Client: The target is the globin domain of the uncharacterized Caenorhabditis elegans protein B0361.4: LVPSLNRLRIQQCFKAAKPSIGDAIMKRAAASRAEMRTMLSKMNEKQIECLGKQMFELITDAVENADKSEKVLTHARQLGGTYASLCPLGFRPDLFAPLADAAIAECVKLDGVHKRCETLSAWSQLFSALFTGVRDGYY

The starting design is a 66-residue minibinder: DEDENLSEEEAERVFRAYIRFQRAFYGGPFTDDEAEFLESIFESFTLDQKRRAARAYRRILRRFFQ

Predicted starting complex, target first:
Amino acid sequence: LVPSLNRLRIQQCFKAAKPSIGDAIMKRAAASRAEMRTMLSKMNEKQIECLGKQMFELITDAVENADKSEKVLTHARQLGGTYASLCPLGFRPDLFAPLADAAIAECVKLDGVHKRCETLSAWSQLFSALFTGVRDGYY
Amino acid sequence: DEDENLSEEEAERVFRAYIRFQRAFYGGPFTDDEAEFLESIFESFTLDQKRRAARAYRRILRRFFQ
Repeated sequence: LVPSLNRLRIQQCFKAAKPSIGDAIMKRAAASRAEMRTMLSKMNEKQIECLGKQMFELITDAVENADKSEKVLTHARQLGGTYASLCPLGFRPDLFAPLADAAIAECVKLDGVHKRCETLSAWSQLFSALFTGVRDGYY
Repeated sequence: DEDENLSEEEAERVFRAYIRFQRAFYGGPFTDDEAEFLESIFESFTLDQKRRAARAYRRILRRFFQ
């Protein structure tokens, strides 16, 4: 996934992550796109929490296994299928972009908590690859 | 697509096949909690929503059996 970039840096920064980062990602995506907000409004709190947890678990897998891309991409494809099941609530694949942007923004915040590190390009590269897998599983 | 007018029973069979496949193919990443999530979503759907979801499930399943 991120074979030649700062894998150790990402792994080190992600140690500060809490499971609630998934909820923060969903909230940020909903704030940036009305279509995401509309979809989430049709779900109860437990269902929204599950989506956040699923996102956190995928990110955790990607960070911990950044050198094992097929394992991580298999997990990403599984999540893509989950999002396909949300199409009756208004989900569309073009919403993956704001979701990825939200994920990057939340993860970059981890970098500013403990030290000045410029990992935006590494996070962007990670999530670009990850959401390629998610889109692949959506089909 | 002759499946556009699936009965509720047919849509539920597709959903169950999808769940069974997800468990078998993905194993660990597909947990009981994820299955419960999908069940709660699908059970809340109207017939039209179940048909739409079933078409998505069939599309995904075709990638592995056709």

How does it sit?

Consultant: Every structure and binding effect here is computed, not measured. The binder's second helix lays Phe37 against target Met43, Gln47, Cys50, Leu51 and Thr82. Its first helix reaches target Thr74, Gln78 and Gly81, and its third runs from target Pro88 to Tyr139. Each step is compared with the parent sequence, the best design so far.

Client: After Q49E, does the binder attach better?

Consultant: No, it is predicted to attach about as before. Glutamine and glutamate both rest against target Pro88 from the third helix, so the charge seems tolerated. The parent sequence stays.

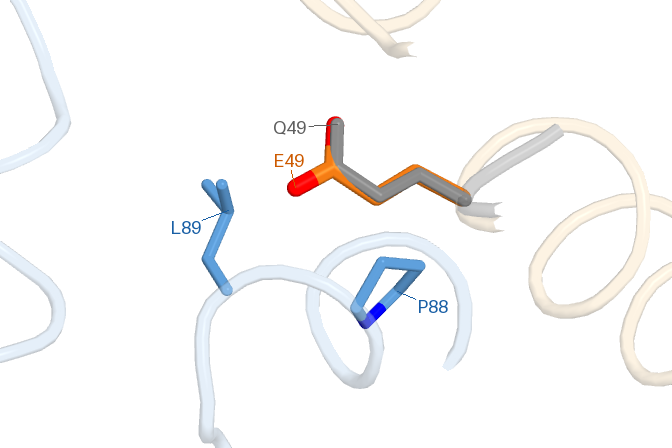
Q49E beside target Pro88 and Leu89, with the old side chain gray, the new one orange and target residues blue. Dashes in these pictures mark polar contacts in a single prediction; some don't hold up in repeat predictions, and the text doesn't count them.

Client: Does Y26E make a better binder?

Consultant: No, the prediction is much the same, and the substitution is dropped. First-helix Tyr26 lies against target Thr74 and Gln78, while glutamate finds no lasting partner. New contacts may compensate, including a salt bridge from binder Glu36 to target Lys46.

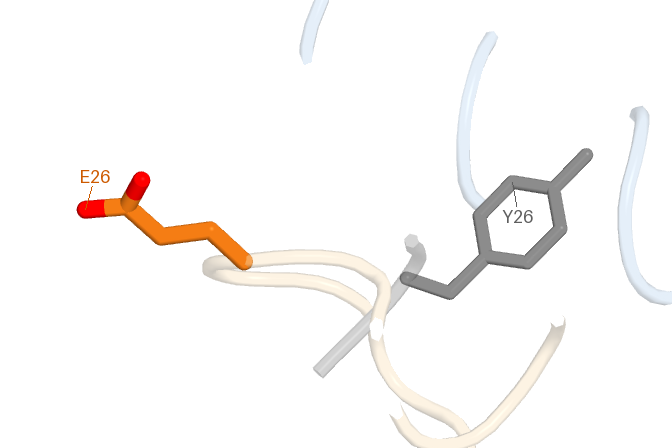
Y26E, with the old binder laid onto the new pose and no target residue close enough to draw.

Client: Do P29L, I41L and A53Y together strengthen the hold?

Consultant: No, predicted binding weakens. Leu29, in a loop, adds target Thr74; Leu41 trades target Gln47 for Ser85 and Leu89; Tyr53 meets target Ser85 and Pro88. Binder Tyr18 and Phe30 lose their contacts, so the added bulk may shift the fit, but no single substitution can be blamed.

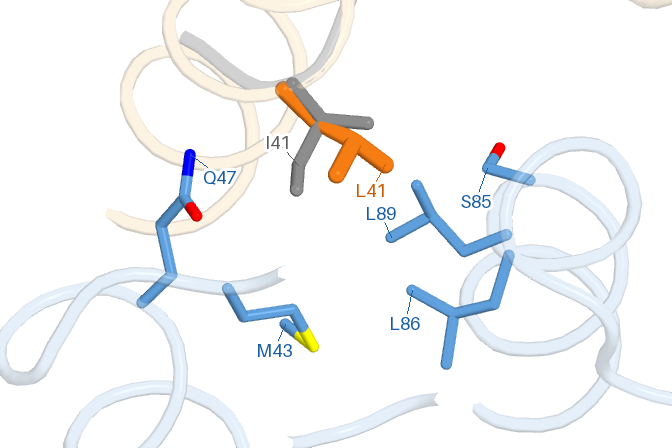
I41L among target Met43, Gln47, Ser85, Leu86 and Leu89.

Client: Is the I60A variant stronger or weaker than the parent sequence?

Consultant: Weaker, as modelled. Third-helix Ile60 grazes target Gly81, Ala84, Gly137 and Tyr138, and alanine loses that reach. Even light hydrophobic cover appears useful here.

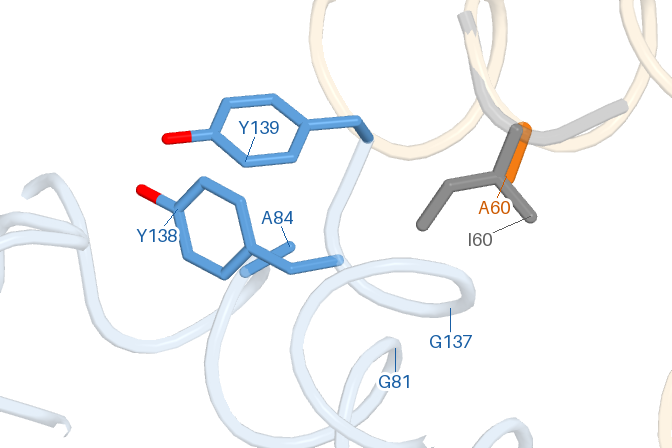
I60A near target Gly81, Ala84, Gly137, Tyr138 and Tyr139.

Client: Would E34S be expected to raise or lower binding?

Consultant: Raise it, by the prediction, so it enters the parent sequence. Second-helix Glu34 touches target Gln54 but sits near the negative target Glu57. Small, neutral serine only brushes target Gln78 and probably relieves that repulsion. Binder Tyr57 also gains a hydrogen bond to target Ser85.

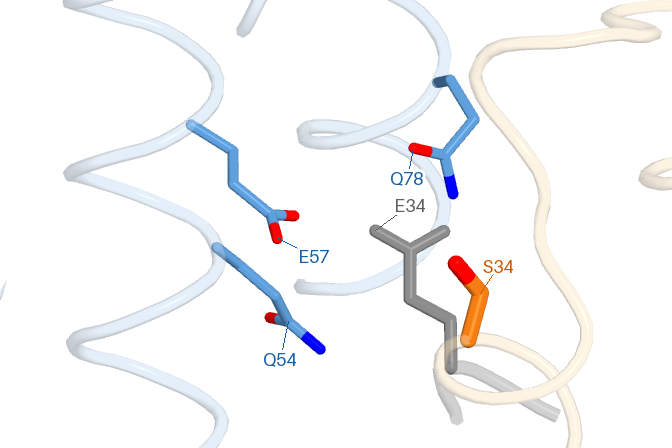
E34S with target Gln54, Glu57 and Gln78.

Client: Would switching to D33E improve our design?

Consultant: No, it is a predicted sideways move and is not kept. Either acid forms a salt bridge from the second helix to target Lys53, though the longer glutamate also approaches the like charge of target Glu57.

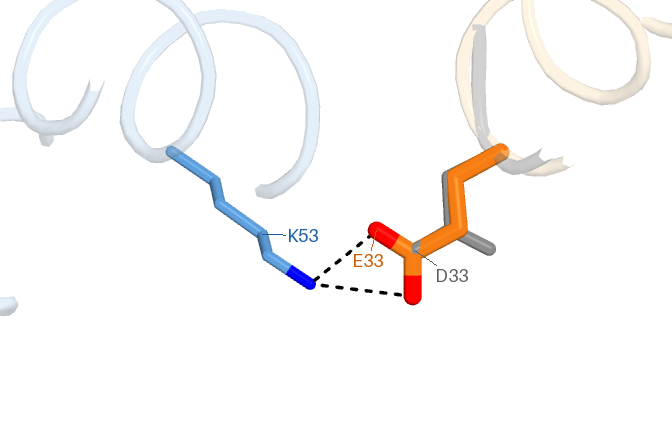
D33E beside target Lys53.

Client: With Ser34 in place, does the binder attach better after Q49E?

Consultant: No, computed binding is again about level. The contact with target Pro88 persists, and the parent sequence keeps Gln49.

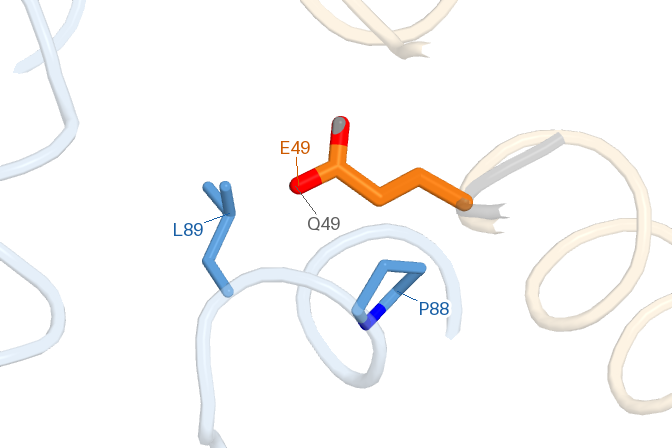
Q49E near target Pro88 and Leu89.

Client: Does Y26W make it a better binder?

Consultant: No, a far worse one is predicted. Tryptophan meets target Thr74, Arg77 and Gln78, just as tyrosine now does. However, binder Tyr18 loses its hydrogen bond to target Gly81, and binder Leu38 leaves target Thr82. The larger ring may displace its neighbours.

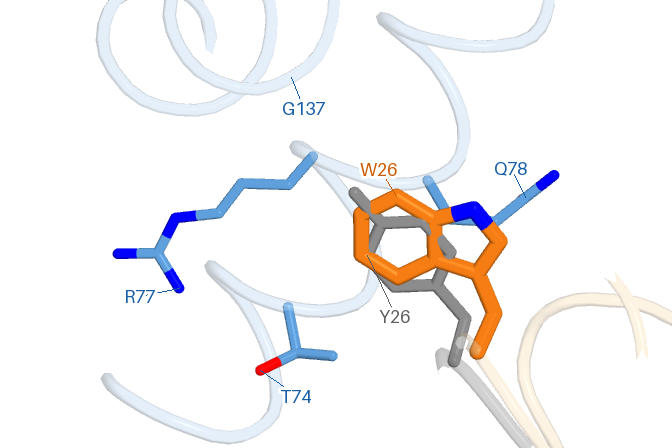
Y26W with target Thr74, Arg77, Gln78 and Gly137.

Client: Does Y26N strengthen the hold?

Consultant: No, modelled binding gets weaker. Asparagine hydrogen-bonds to target Gln78 but gives up target Thr74 and Arg77. That lost surface may matter in this parent sequence, although glutamate loses its contacts without evident cost in the starting design.

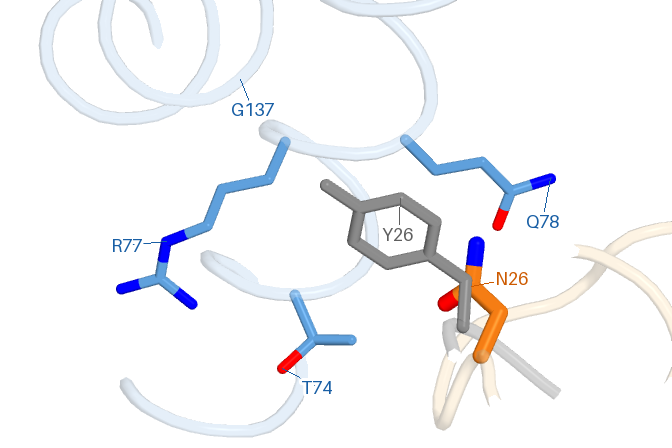
Y26N with target Thr74, Arg77, Gln78 and Gly137.

Client: Is a variant with S44N, Q49E and R52L stronger or weaker?

Consultant: Stronger in the prediction, and all three carry forward. Second-helix Asn44 newly skims target Gln47, while Glu49 stays against target Pro88. Leu52 loses arginine's hydrogen bond to that proline's backbone but still leans on it, a plausible pairing of nonpolar surfaces. Q49E alone changes little, so the gain may come from either other substitution or the combination.

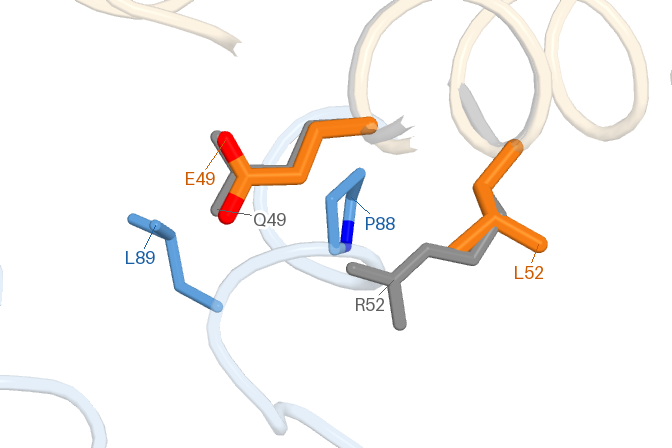
R52L and Q49E beside target Pro88 and Leu89.

Client: Would P29A, S34N and Y57F raise or lower binding?

Consultant: Probably lower it, though this prediction is uncertain. Ala29 retains only faint contact with target His75 and Gln78, and Asn34 merely grazes target Gln54 and Gln78. Phe57 still touches target Ser85 but lacks the hydroxyl to hydrogen-bond with it. None is kept.

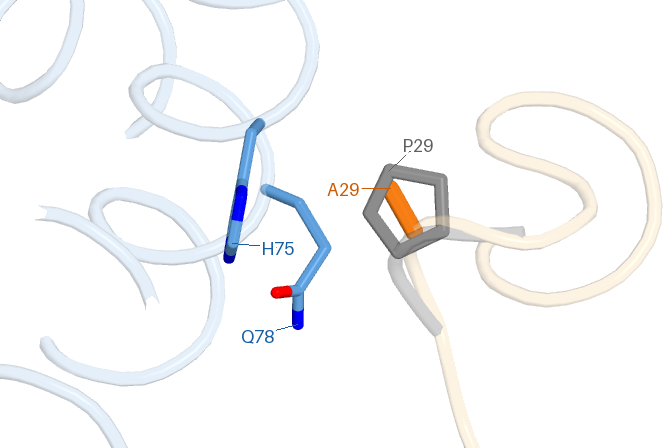
P29A near target His75 and Gln78.

Client: Would adopting Y18Q, P29Q and F30I be an improvement?

Consultant: No, a large predicted setback. Gln18 loses the hydrogen bond to target Gly81, Gln29 leaves target His75 and Gln78, and Ile30 moves from target Gln78 to His75. Replacing three rings together may loosen the first helix and following loop.

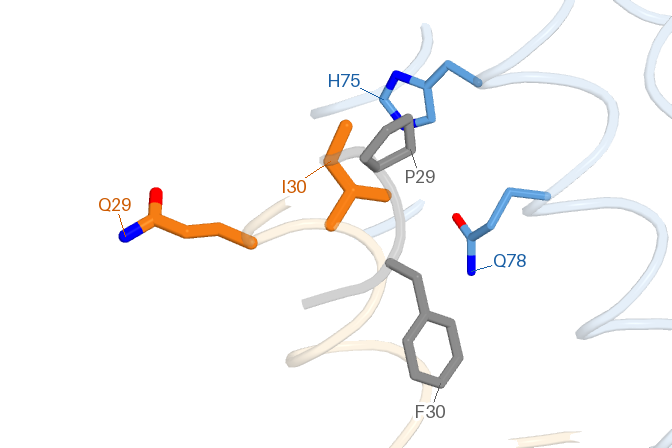
F30I and P29Q with target His75 and Gln78.

Client: After E2P, does the binder attach better?

Consultant: Yes, slightly better as computed, and Pro2 joins the parent sequence. Neither residue makes lasting target contact from the binder's opening loop, so the contacts do not explain the gain.

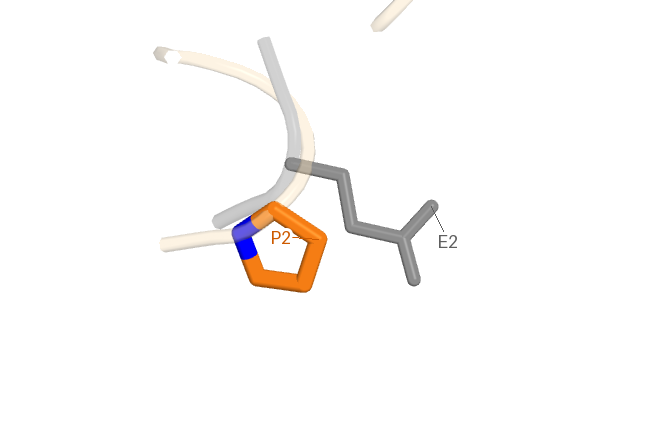
E2P, with no target residue close enough to draw.

Client: Does Y26L give a better binder?

Consultant: No, a much worse one is expected. Leucine keeps target Gln78 but loses target Thr74 and Arg77, and binder Tyr18, Pro29 and Leu38 also shed contacts. Hydrophobicity alone apparently cannot replace tyrosine's shape.

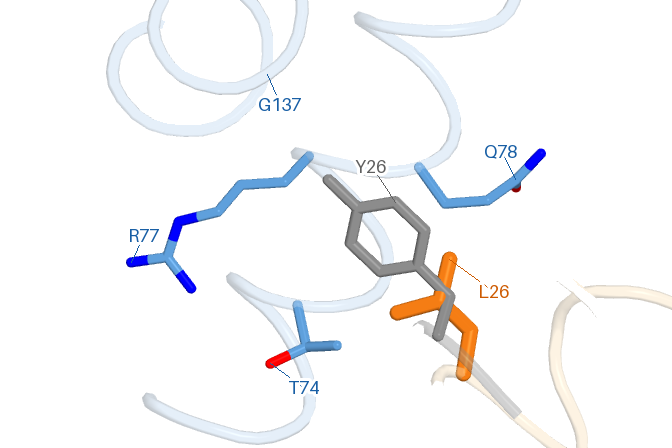
Y26L with target Thr74, Arg77, Gln78 and Gly137.

Client: Does I41L alone tighten the hold?

Consultant: No, predicted binding stays roughly where it is, so Ile41 remains. Leucine keeps target Gln47 but leaves target Leu86 and Leu89. A new hydrogen bond from binder Tyr26 to the backbone of target Arg77 may offset that.

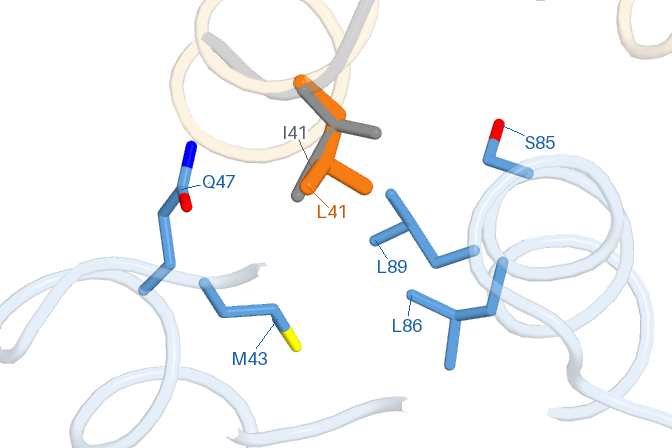
I41L among target Met43, Gln47, Ser85, Leu86 and Leu89.

Client: Is the variant with P29A, S34Q and R59E stronger or weaker?

Consultant: Far weaker, as modelled. Gln34 hydrogen-bonds to target Gln78, but Ala29 hardly reaches it. Third-helix Glu59 loses arginine's hydrogen bond to the backbone of target Tyr138 and its contact with target Tyr139. A carboxylate cannot donate such a bond, though its share of the loss is unknown.

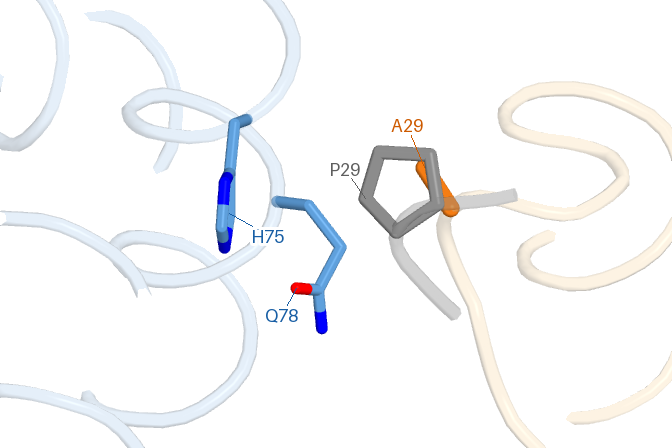
P29A beside target His75 and Gln78.

Client: Would Y18H, S40N and E49L raise or lower binding?

Consultant: Lower it sharply, by the prediction. In the parent sequence, Tyr18 and Ser40 hydrogen-bond to target Gly81 and Gln47 respectively, and Glu49 touches target Pro88. The variant cannot be placed reliably, so its contacts offer no explanation.

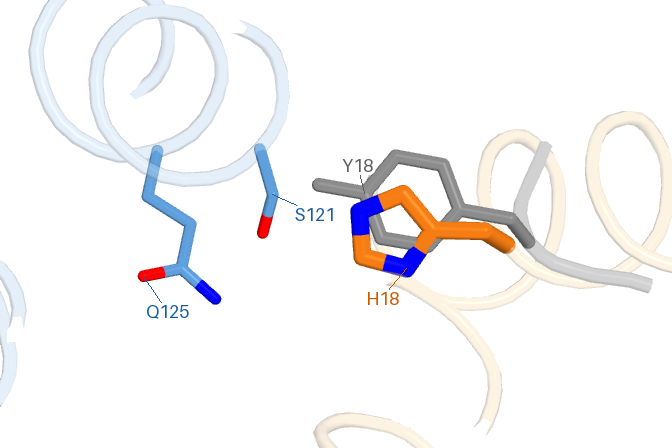
Y18H, with the old binder laid onto the new pose and target Ser121 and Gln125 drawn.

Client: Which design is best overall?

Consultant: The one carrying E2P, E34S, S44N, Q49E and R52L, which has a confidently modelled interface and is predicted to bind far better than the start: DPDENLSEEEAERVFRAYIRFQRAFYGGPFTDDSAEFLESIFENFTLDEKRLAARAYRRILRRFFQ

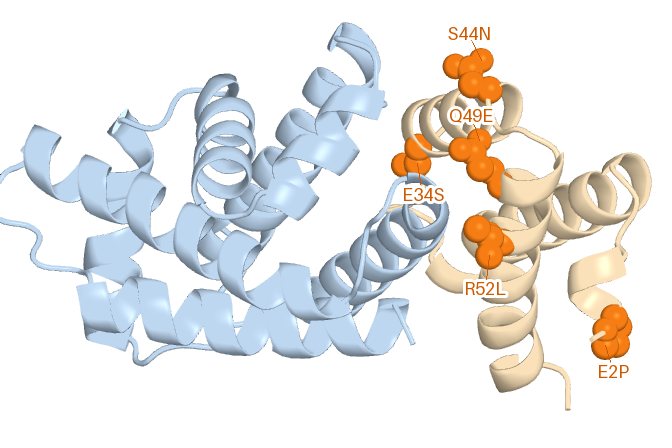
The final complex, with the target pale blue, the binder pale orange and side chains that differ from the start as orange spheres.

Client: What does this target want from a binder?

Consultant: The predictions favor a design with a hydrophobic centre: binder Phe37, Leu38, Ile41 and Phe45 cover the target from Met43 and Leu51 across to Thr82 and Leu89, with leucine tolerated at 41. They favor small, neutral Ser34 over an acid near target Glu57, and binder Asn44, Glu49 and Leu52 as a set.

At one edge, binder Tyr26 lies across target Thr74, Arg77 and Gln78, with Pro29 and Phe30 alongside. Polar links join binder Tyr18 to target Gly81, Asp33 to target Lys53, Ser40 to target Gln47, Tyr57 to target Ser85, and Arg59 and Arg63 to the target backbone around Tyr138. Support for most of these comes from contacts or combined substitutions only.

The predictions argue against tryptophan, leucine or asparagine at binder position 26, shrinking Ile60 to alanine, and replacing Tyr18, Pro29 and Phe30 together.